# Mutations in a minibinder against an Apea-like HEPN domain-containing protein

A glutamine, polar amid leucine, isoleucine and proline side chains, marked a largely helical site on the target, an Apea-like HEPN domain-containing protein. The starting binder had 67 residues.

Target sequence: MLVLEEIYRTKKNEFSTAFNLRMQRSLSWWKKAIDFHDDIDMQFMTAWVALSALYAQSQTAEHTQQQTLQQFVQRMYQKDVDQRMAKIIWEKYPQSLEVLLINPYLYQSFWDWRNQKMTEAEWRADYEVEKQQIMQALHIHDSATILACLFNRLLTLQQQLLQGGTTYNSAINRKQLSHANTLLCALMPCFIQILLENLENVEWSQPFYPVMQMS

Starting binder sequence: MSSSRDFDKLIILKFLEIYKGNNPYLKSLLKKGKSGGTFTKKEKKKANKIVKKKYPHDELPEYVLDD

Predicted complex (target, then binder):
């Protein structure tokens, strides 16, 4: 990963101020995530911070965190001319993909039902619709749909960790977190390279937390 | 950027520049690449393995190695 940072440094004058701020923040956290290779809790969390630096934007009442993440992932897939993201999910780590997609505890509506934000009937209907969508997408190798579902699972897992829903190094989530970490860490270099290859990054919004200079 | 393959070569050249030290194999690969040569999958994996022995967490991205 140091290599991608060095390449960024040689090209940073080609990018907008907003893109540079996001990429510098992302690369700094991604380097830290690499250091946590023996700690999947810390690696997944720091890798997620690196991802968030790339996609997070000023929230309006109309833009959820989920919607913003989905737009980012779909843009990365659209710009991925060599289909590297598809190779990761279908060829390199198909077992990790399967583990995460079939786990109902990574489906946000399950937790919404458990926290009385929807009825059991609503949760079961939502789960059945998504399950049918996933099965069809797996059958036809619809990478865009599968990536969307995957990142919904990863978002739910990230929220469980950030909201203190498990203990550090919890025995309960090792399998799913290990698979989630594998996929996120495989995809992060793809995201960074796709962004560095694309000179038309002017579409990136200013981060919600710009740099403020104290006088 | 002209293509992802041109960018991959840039990644490999930068990797070799950073990590070659005094290693004669890595130095020869760097000369080859700067002279316009391309890198085989075997060459990329060998270079990556040499670097990993000294820097276990500094490696080429998997998609660069597999291509």

All structures and effects on binding were computed, so they are presumably fair estimates rather than measurements. Every mutation was made in the binder, and each mutant was built on and compared with the current lead, the best design up to that point.

## Glu62 to Trp

Predicted binding after Glu62 to Trp was far better than that of the starting design, which had no reliable placement on the target. The new indole, in binder helix 4, lay against target Arg84, Lys87, Ile88, Lys92, Ala186 and Cys190 and hydrogen-bonded to the Ala186 backbone. It probably suited this patch by covering both hydrophobic residues and the aliphatic stems of basic ones. This mutant became the lead.

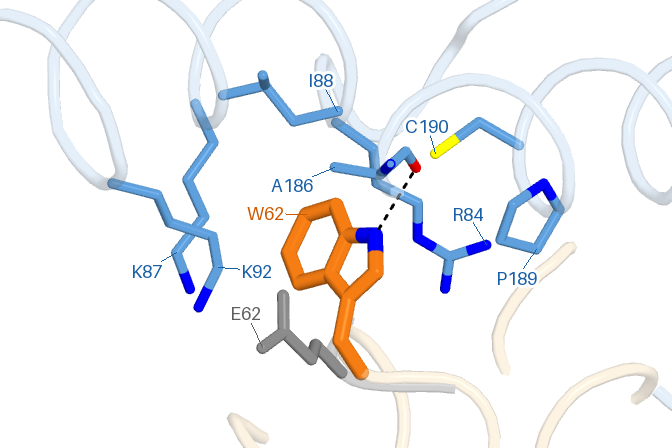
Glu62 to Trp, with the old side chain gray, the new one orange, and target residues including Arg84, Ile88 and Ala186 blue. Throughout, dashed lines are the polar contacts of just the one model drawn; the discussion ignores those that don't recur across predictions.

## Ser4 to Lys, Trp62 to Asp, Asp66 to Trp

Computed affinity after these mutations stood far below that of the current lead. Binder Asp62 kept none of the indole's contacts, and Trp66 rested on target Lys92 in place of salt bridges to Lys87 and Lys92. Binder Lys4 formed a salt bridge with target Asp82 but lost the serine's hydrogen bond to Glu197. Removal of Trp62 was a likely cause, though it was not isolated.

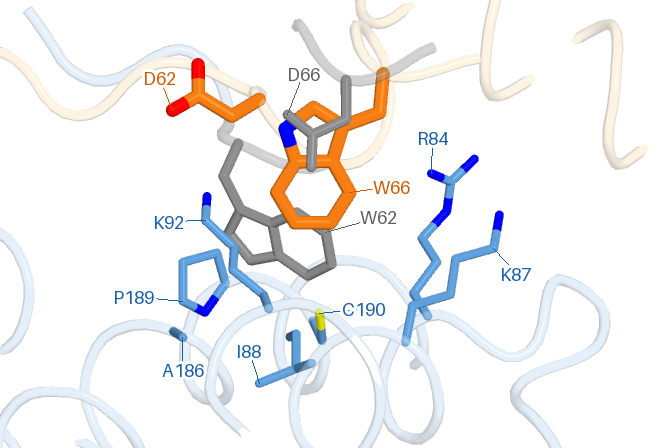
Trp62 to Asp and Asp66 to Trp, near target Lys87, Ile88 and Lys92.

## Ile11 to Leu, Tyr19 to Leu, Asp66 to Val

As modelled, this triple mutant may well bind far less tightly than the current lead. It could not be placed reliably. In the lead, binder Ile11 in helix 1 had touched target Val3, Leu4 and Ile7, while binder Tyr19 had no persistent contact. Binder Asp66 had formed salt bridges to target Lys87 and Lys92, which valine cannot make.

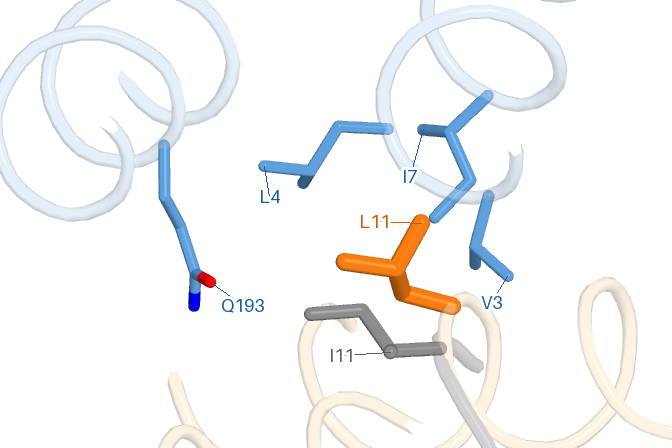
Ile11 to Leu, overlaid on the lead's pose beside target Val3, Leu4 and Ile7.

## Ser4 to Arg, Phe7 to Tyr, His57 to Trp

In silico, this mutant's affinity declined sharply relative to the current lead, and no dependable binding mode emerged. Binder Ser4 had hydrogen-bonded to target Asp82 and Glu197, and binder His57, in a loop, to target His37. Binder Phe7 had nestled among target Ile7, Gln193, Leu196 and Glu197. Each replacement was larger, so any could have crowded its site.

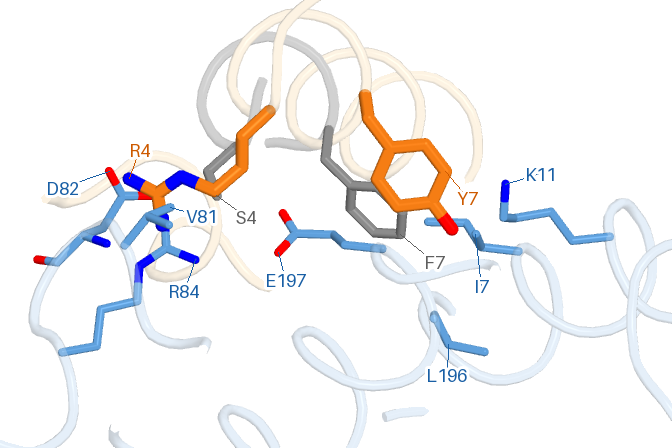
Phe7 to Tyr and Ser4 to Arg, overlaid on the lead's pose near target Ile7, Asp82 and Glu197.

## Asp8 to Asn, Glu59 to Gln, Tyr63 to Trp

This mutant, set against the current lead, was a stronger predicted binder, and all three mutations were carried forward. Binder Trp63 covered target Arg84, Pro189, Cys190 and Gln193 as tyrosine had, keeping the hydrogen bond to Gln193 but not that to the Pro189 backbone. Binder Asn8 also still bonded to target Gln193 but gave up a salt bridge to Arg84, and binder Gln59 made no lasting contact. The broader ring may have packed better, although the contacts did not clearly explain the gain.

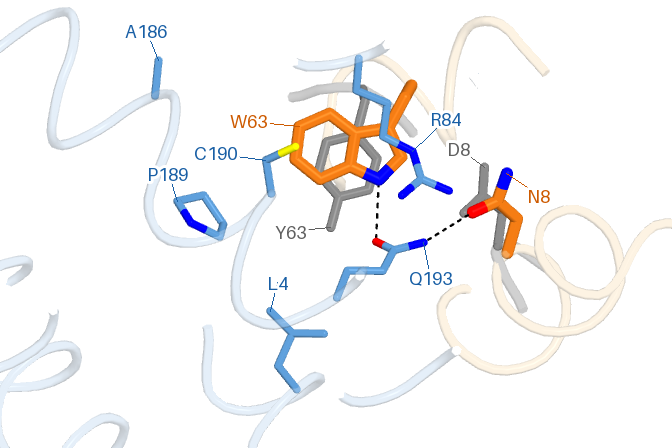
Tyr63 to Trp and Asp8 to Asn, with target Arg84, Pro189 and Gln193.

## Lys42 to Glu

Modelled binding after Lys42 to Glu was on par with that of the current lead. Neither side chain engaged the target from helix 3, which probably explained why charge reversal was tolerated. Contacts elsewhere shifted without net benefit, and the mutation was not kept.

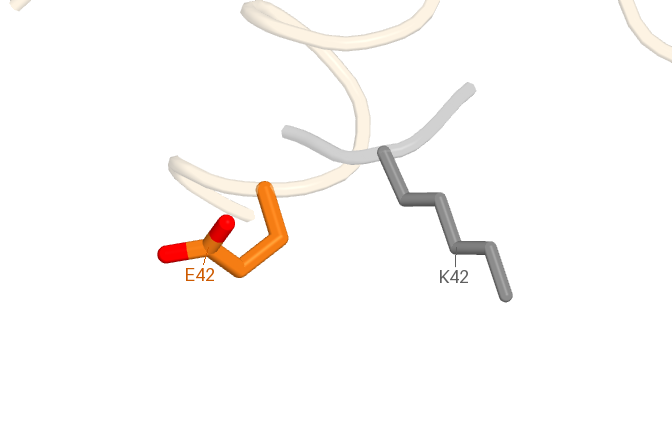
Lys42 to Glu, with no target residue close enough to draw.

## Phe39 to Leu, Gln59 to Glu, Trp63 to Tyr

Predicted affinity after these mutations stood far below that of the current lead. Binder Tyr63 regained its hydrogen bond to the backbone of target Pro189, while binder Ile11 lost touch with target Gln193. Binder loop positions 39 and 59 had no stable contacts before or after. The result was consistent with a preference for Trp63, Gln59 or both, but an effect of Leu39 could not be excluded.

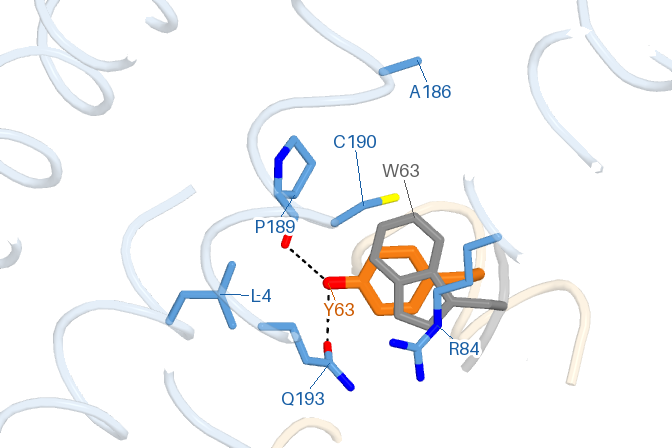
Trp63 to Tyr, beside target Pro189, Cys190 and Gln193.

## Asn8 to Ser, His57 to Asn, Trp62 to Phe

By prediction, this mutant may well bind much less tightly than the current lead. Binder Phe62 touched target Ala186 and Pro189 instead of Arg84, Lys87, Ile88 and Lys92, suggesting that a smaller ring could not cover the same patch. Binder position 8 also switched its hydrogen bond from target Gln193 to Arg84, and binder position 57 lost its hydrogen bond to target His37.

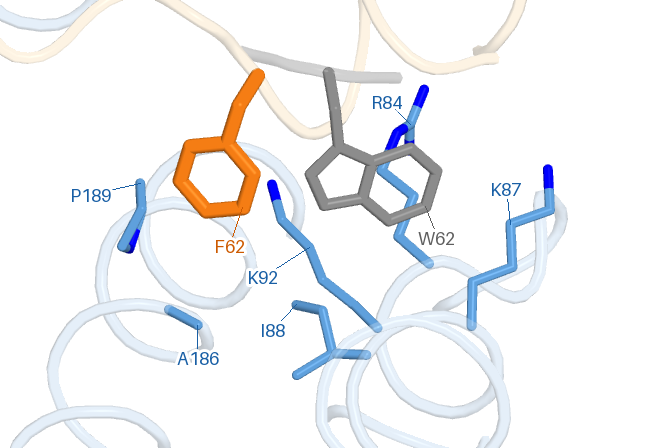
Trp62 to Phe, among target Ile88, Lys92, Ala186 and Pro189.

## Arg5 to Ala, Phe15 to Ile, Trp62 to Gln

This mutant's computed affinity fell steeply relative to the current lead, and its placement became uncertain. Binder Arg5 had made no consistent contact, and binder Phe15 had touched only target Val3. Exchanging the broad ring of binder Trp62 for a polar amide therefore seemed the likeliest cause.

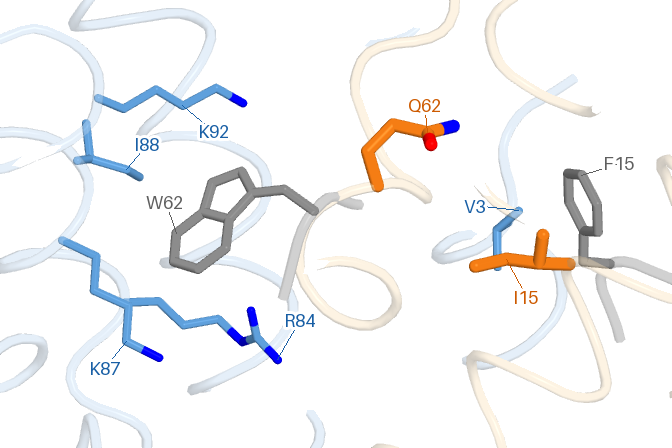
Trp62 to Gln and Phe15 to Ile, overlaid on the lead's pose with target Val3, Ile88 and Lys92.

## Phe15 to Tyr

Phe15 to Tyr gave a binder expected to bind about as strongly as the current lead. Both rings leaned on target Val3, and the hydroxyl added no evident interaction. Phenylalanine was retained.

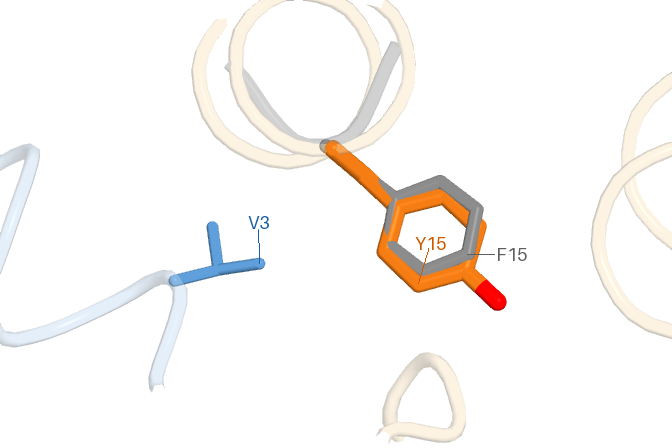
Phe15 to Tyr, next to target Val3.

## Ile11 to Phe, Phe15 to Ile, Asp58 to Leu

Set against the current lead, this mutant was a weaker predicted binder. Binder Phe11 reached target Leu4 at the expense of Gln193, binder Ile15 still met target Val3, and binder Leu58 remained unengaged. Elsewhere, binder His57 and Trp62 parted from target His37 and Ile88, respectively, perhaps because bulk at position 11 shifted the binder.

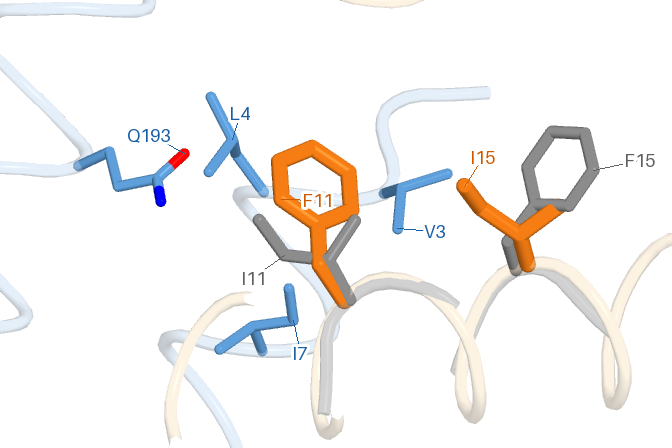
Ile11 to Phe and Phe15 to Ile, facing target Val3, Leu4 and Ile7.

## Phe7 to Tyr, Leu10 to Trp, Asp58 to Met

Computed binding after these mutations was far worse than that of the current lead, with no well-defined complex. Binder Phe7 and Leu10 had both pressed on target Ile7, whereas binder Asp58 had no regular partner. An added hydroxyl or a bulky indole may have fitted poorly on this hydrophobic face of helix 1.

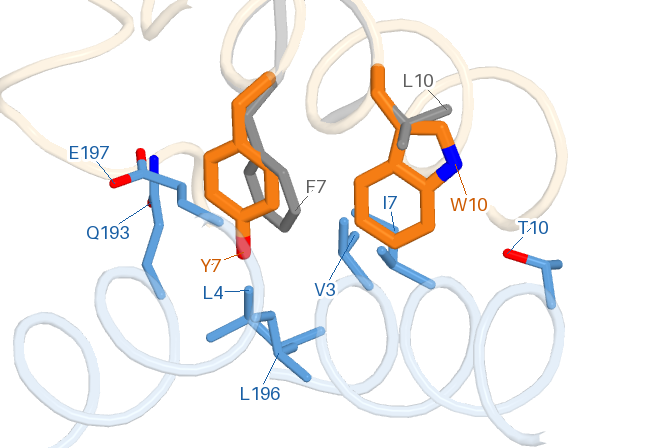
Phe7 to Tyr and Leu10 to Trp, overlaid on the lead's pose near target Ile7, Thr10 and Leu196.

## Leu10 to Tyr

Predicted affinity after Leu10 to Tyr stood far below that of the current lead. Both side chains touched target Ile7, so the contacts did not explain the loss. Together with the Trp10 mutant, it suggested that this position accommodated large aromatic residues poorly.

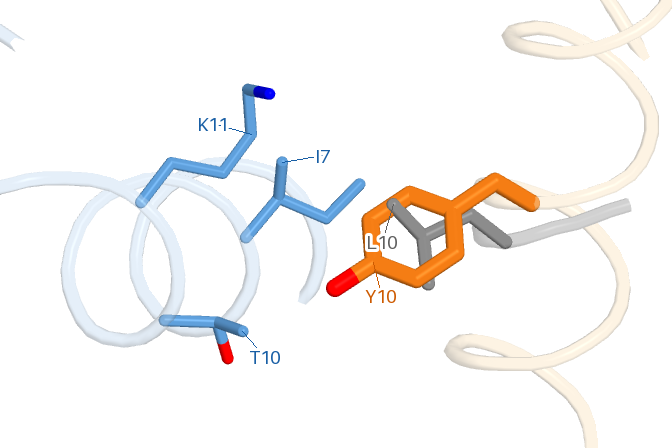
Leu10 to Tyr, beside target Ile7, Thr10 and Lys11.

## Phe7 to Met, Ile11 to Val, Gly21 to Asp

As modelled, this mutant may well bind more tightly than the current lead, which it replaced. Binder Met7 preserved the ring's contacts with target Ile7, Lys11, Gln193, Leu196 and Glu197. Binder Val11 touched only target Ile7, and Asp21, in a binder loop, had no lasting contact. A flexible methionine and a smaller valine may have let helix 1 settle more comfortably, but neither was tested alone.

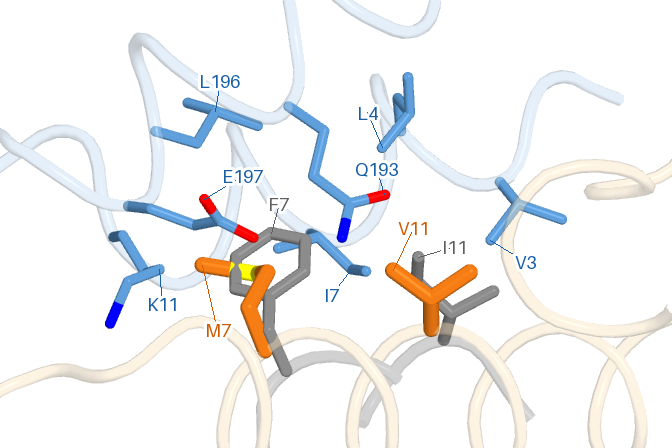
Phe7 to Met and Ile11 to Val, with target Ile7, Gln193 and Leu196.

## Val11 to Leu, Gln59 to Met, Asp67 to Glu

In silico, this mutant's affinity dropped far below that of the current lead. In that lead, binder Gln59 had come to lie on target Trp30, Ile34 and Pro189; methionine lost both Pro189 and a hydrogen bond to Trp30. Binder Glu67 lost the aspartate's salt bridge to target Arg84. Binder Leu11 added contacts with target Val3, Leu4 and Gln193, which may have reflected crowding rather than better fit.

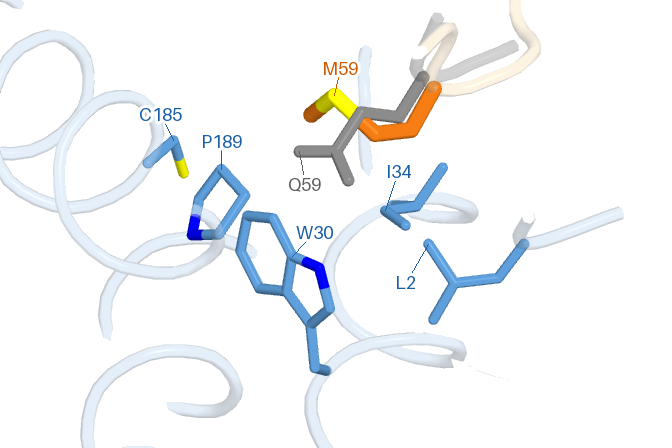
Gln59 to Met, near target Trp30, Ile34 and Pro189.

## Trp63 to Glu

The Trp63 to Glu mutant was predicted to bind far more weakly than the current lead. Glutamate gave up the packing against target Leu4 and Pro189 and the hydrogen bonds to Arg84 and Gln193. Neighbouring binder Trp62 also withdrew from target Ile88 and Lys92, suggesting that Trp63 helped to seat it.

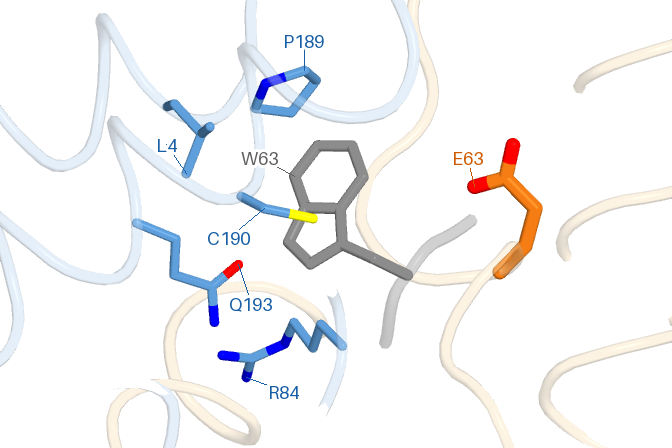
Trp63 to Glu, among target Leu4, Arg84, Pro189 and Gln193.

## The final design and the target's preferences

The best design combined Phe7 to Met, Asp8 to Asn, Ile11 to Val, Gly21 to Asp, Glu59 to Gln, Glu62 to Trp and Tyr63 to Trp. Its interface was modelled with confidence, and its predicted binding was far better than that of the starting design.

Final binder sequence: MSSSRDMNKLVILKFLEIYKDNNPYLKSLLKKGKSGGTFTKKEKKKANKIVKKKYPHDQLPWWVLDD

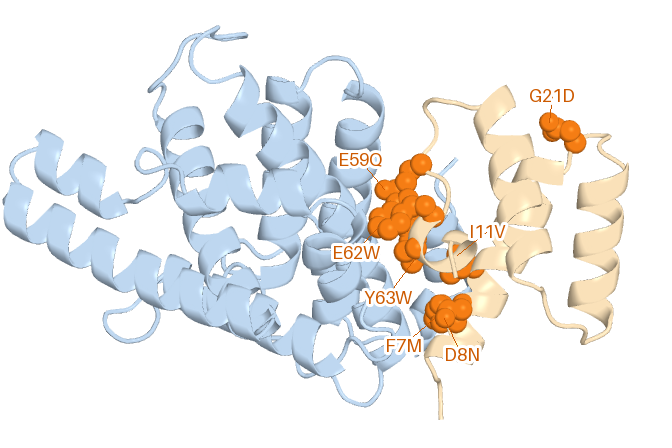
The final complex, with the target pale blue, the binder pale orange and the mutated side chains as orange spheres.

The predictions favored adjacent tryptophans in binder helix 4: Trp62 against target Ile88, Lys92 and Ala186, and Trp63 against target Leu4, Pro189 and Gln193. Single mutations supported both. In helix 1, they favored the non-aromatic hydrophobic residues Met7, Leu10 and Val11 near target Ile7.

The favored polar contacts, none tested in isolation, joined binder Ser4 to target Asp82, Asn8 to target Asp82 and Gln193, His57 to target His37, Gln59 to target Trp30, and Asp67 to target Arg84. The predictions disfavored designs that replaced either tryptophan or carried tyrosine at binder position 7, a large aromatic residue at 10, or leucine or phenylalanine at 11, although most of this evidence came from combined mutations.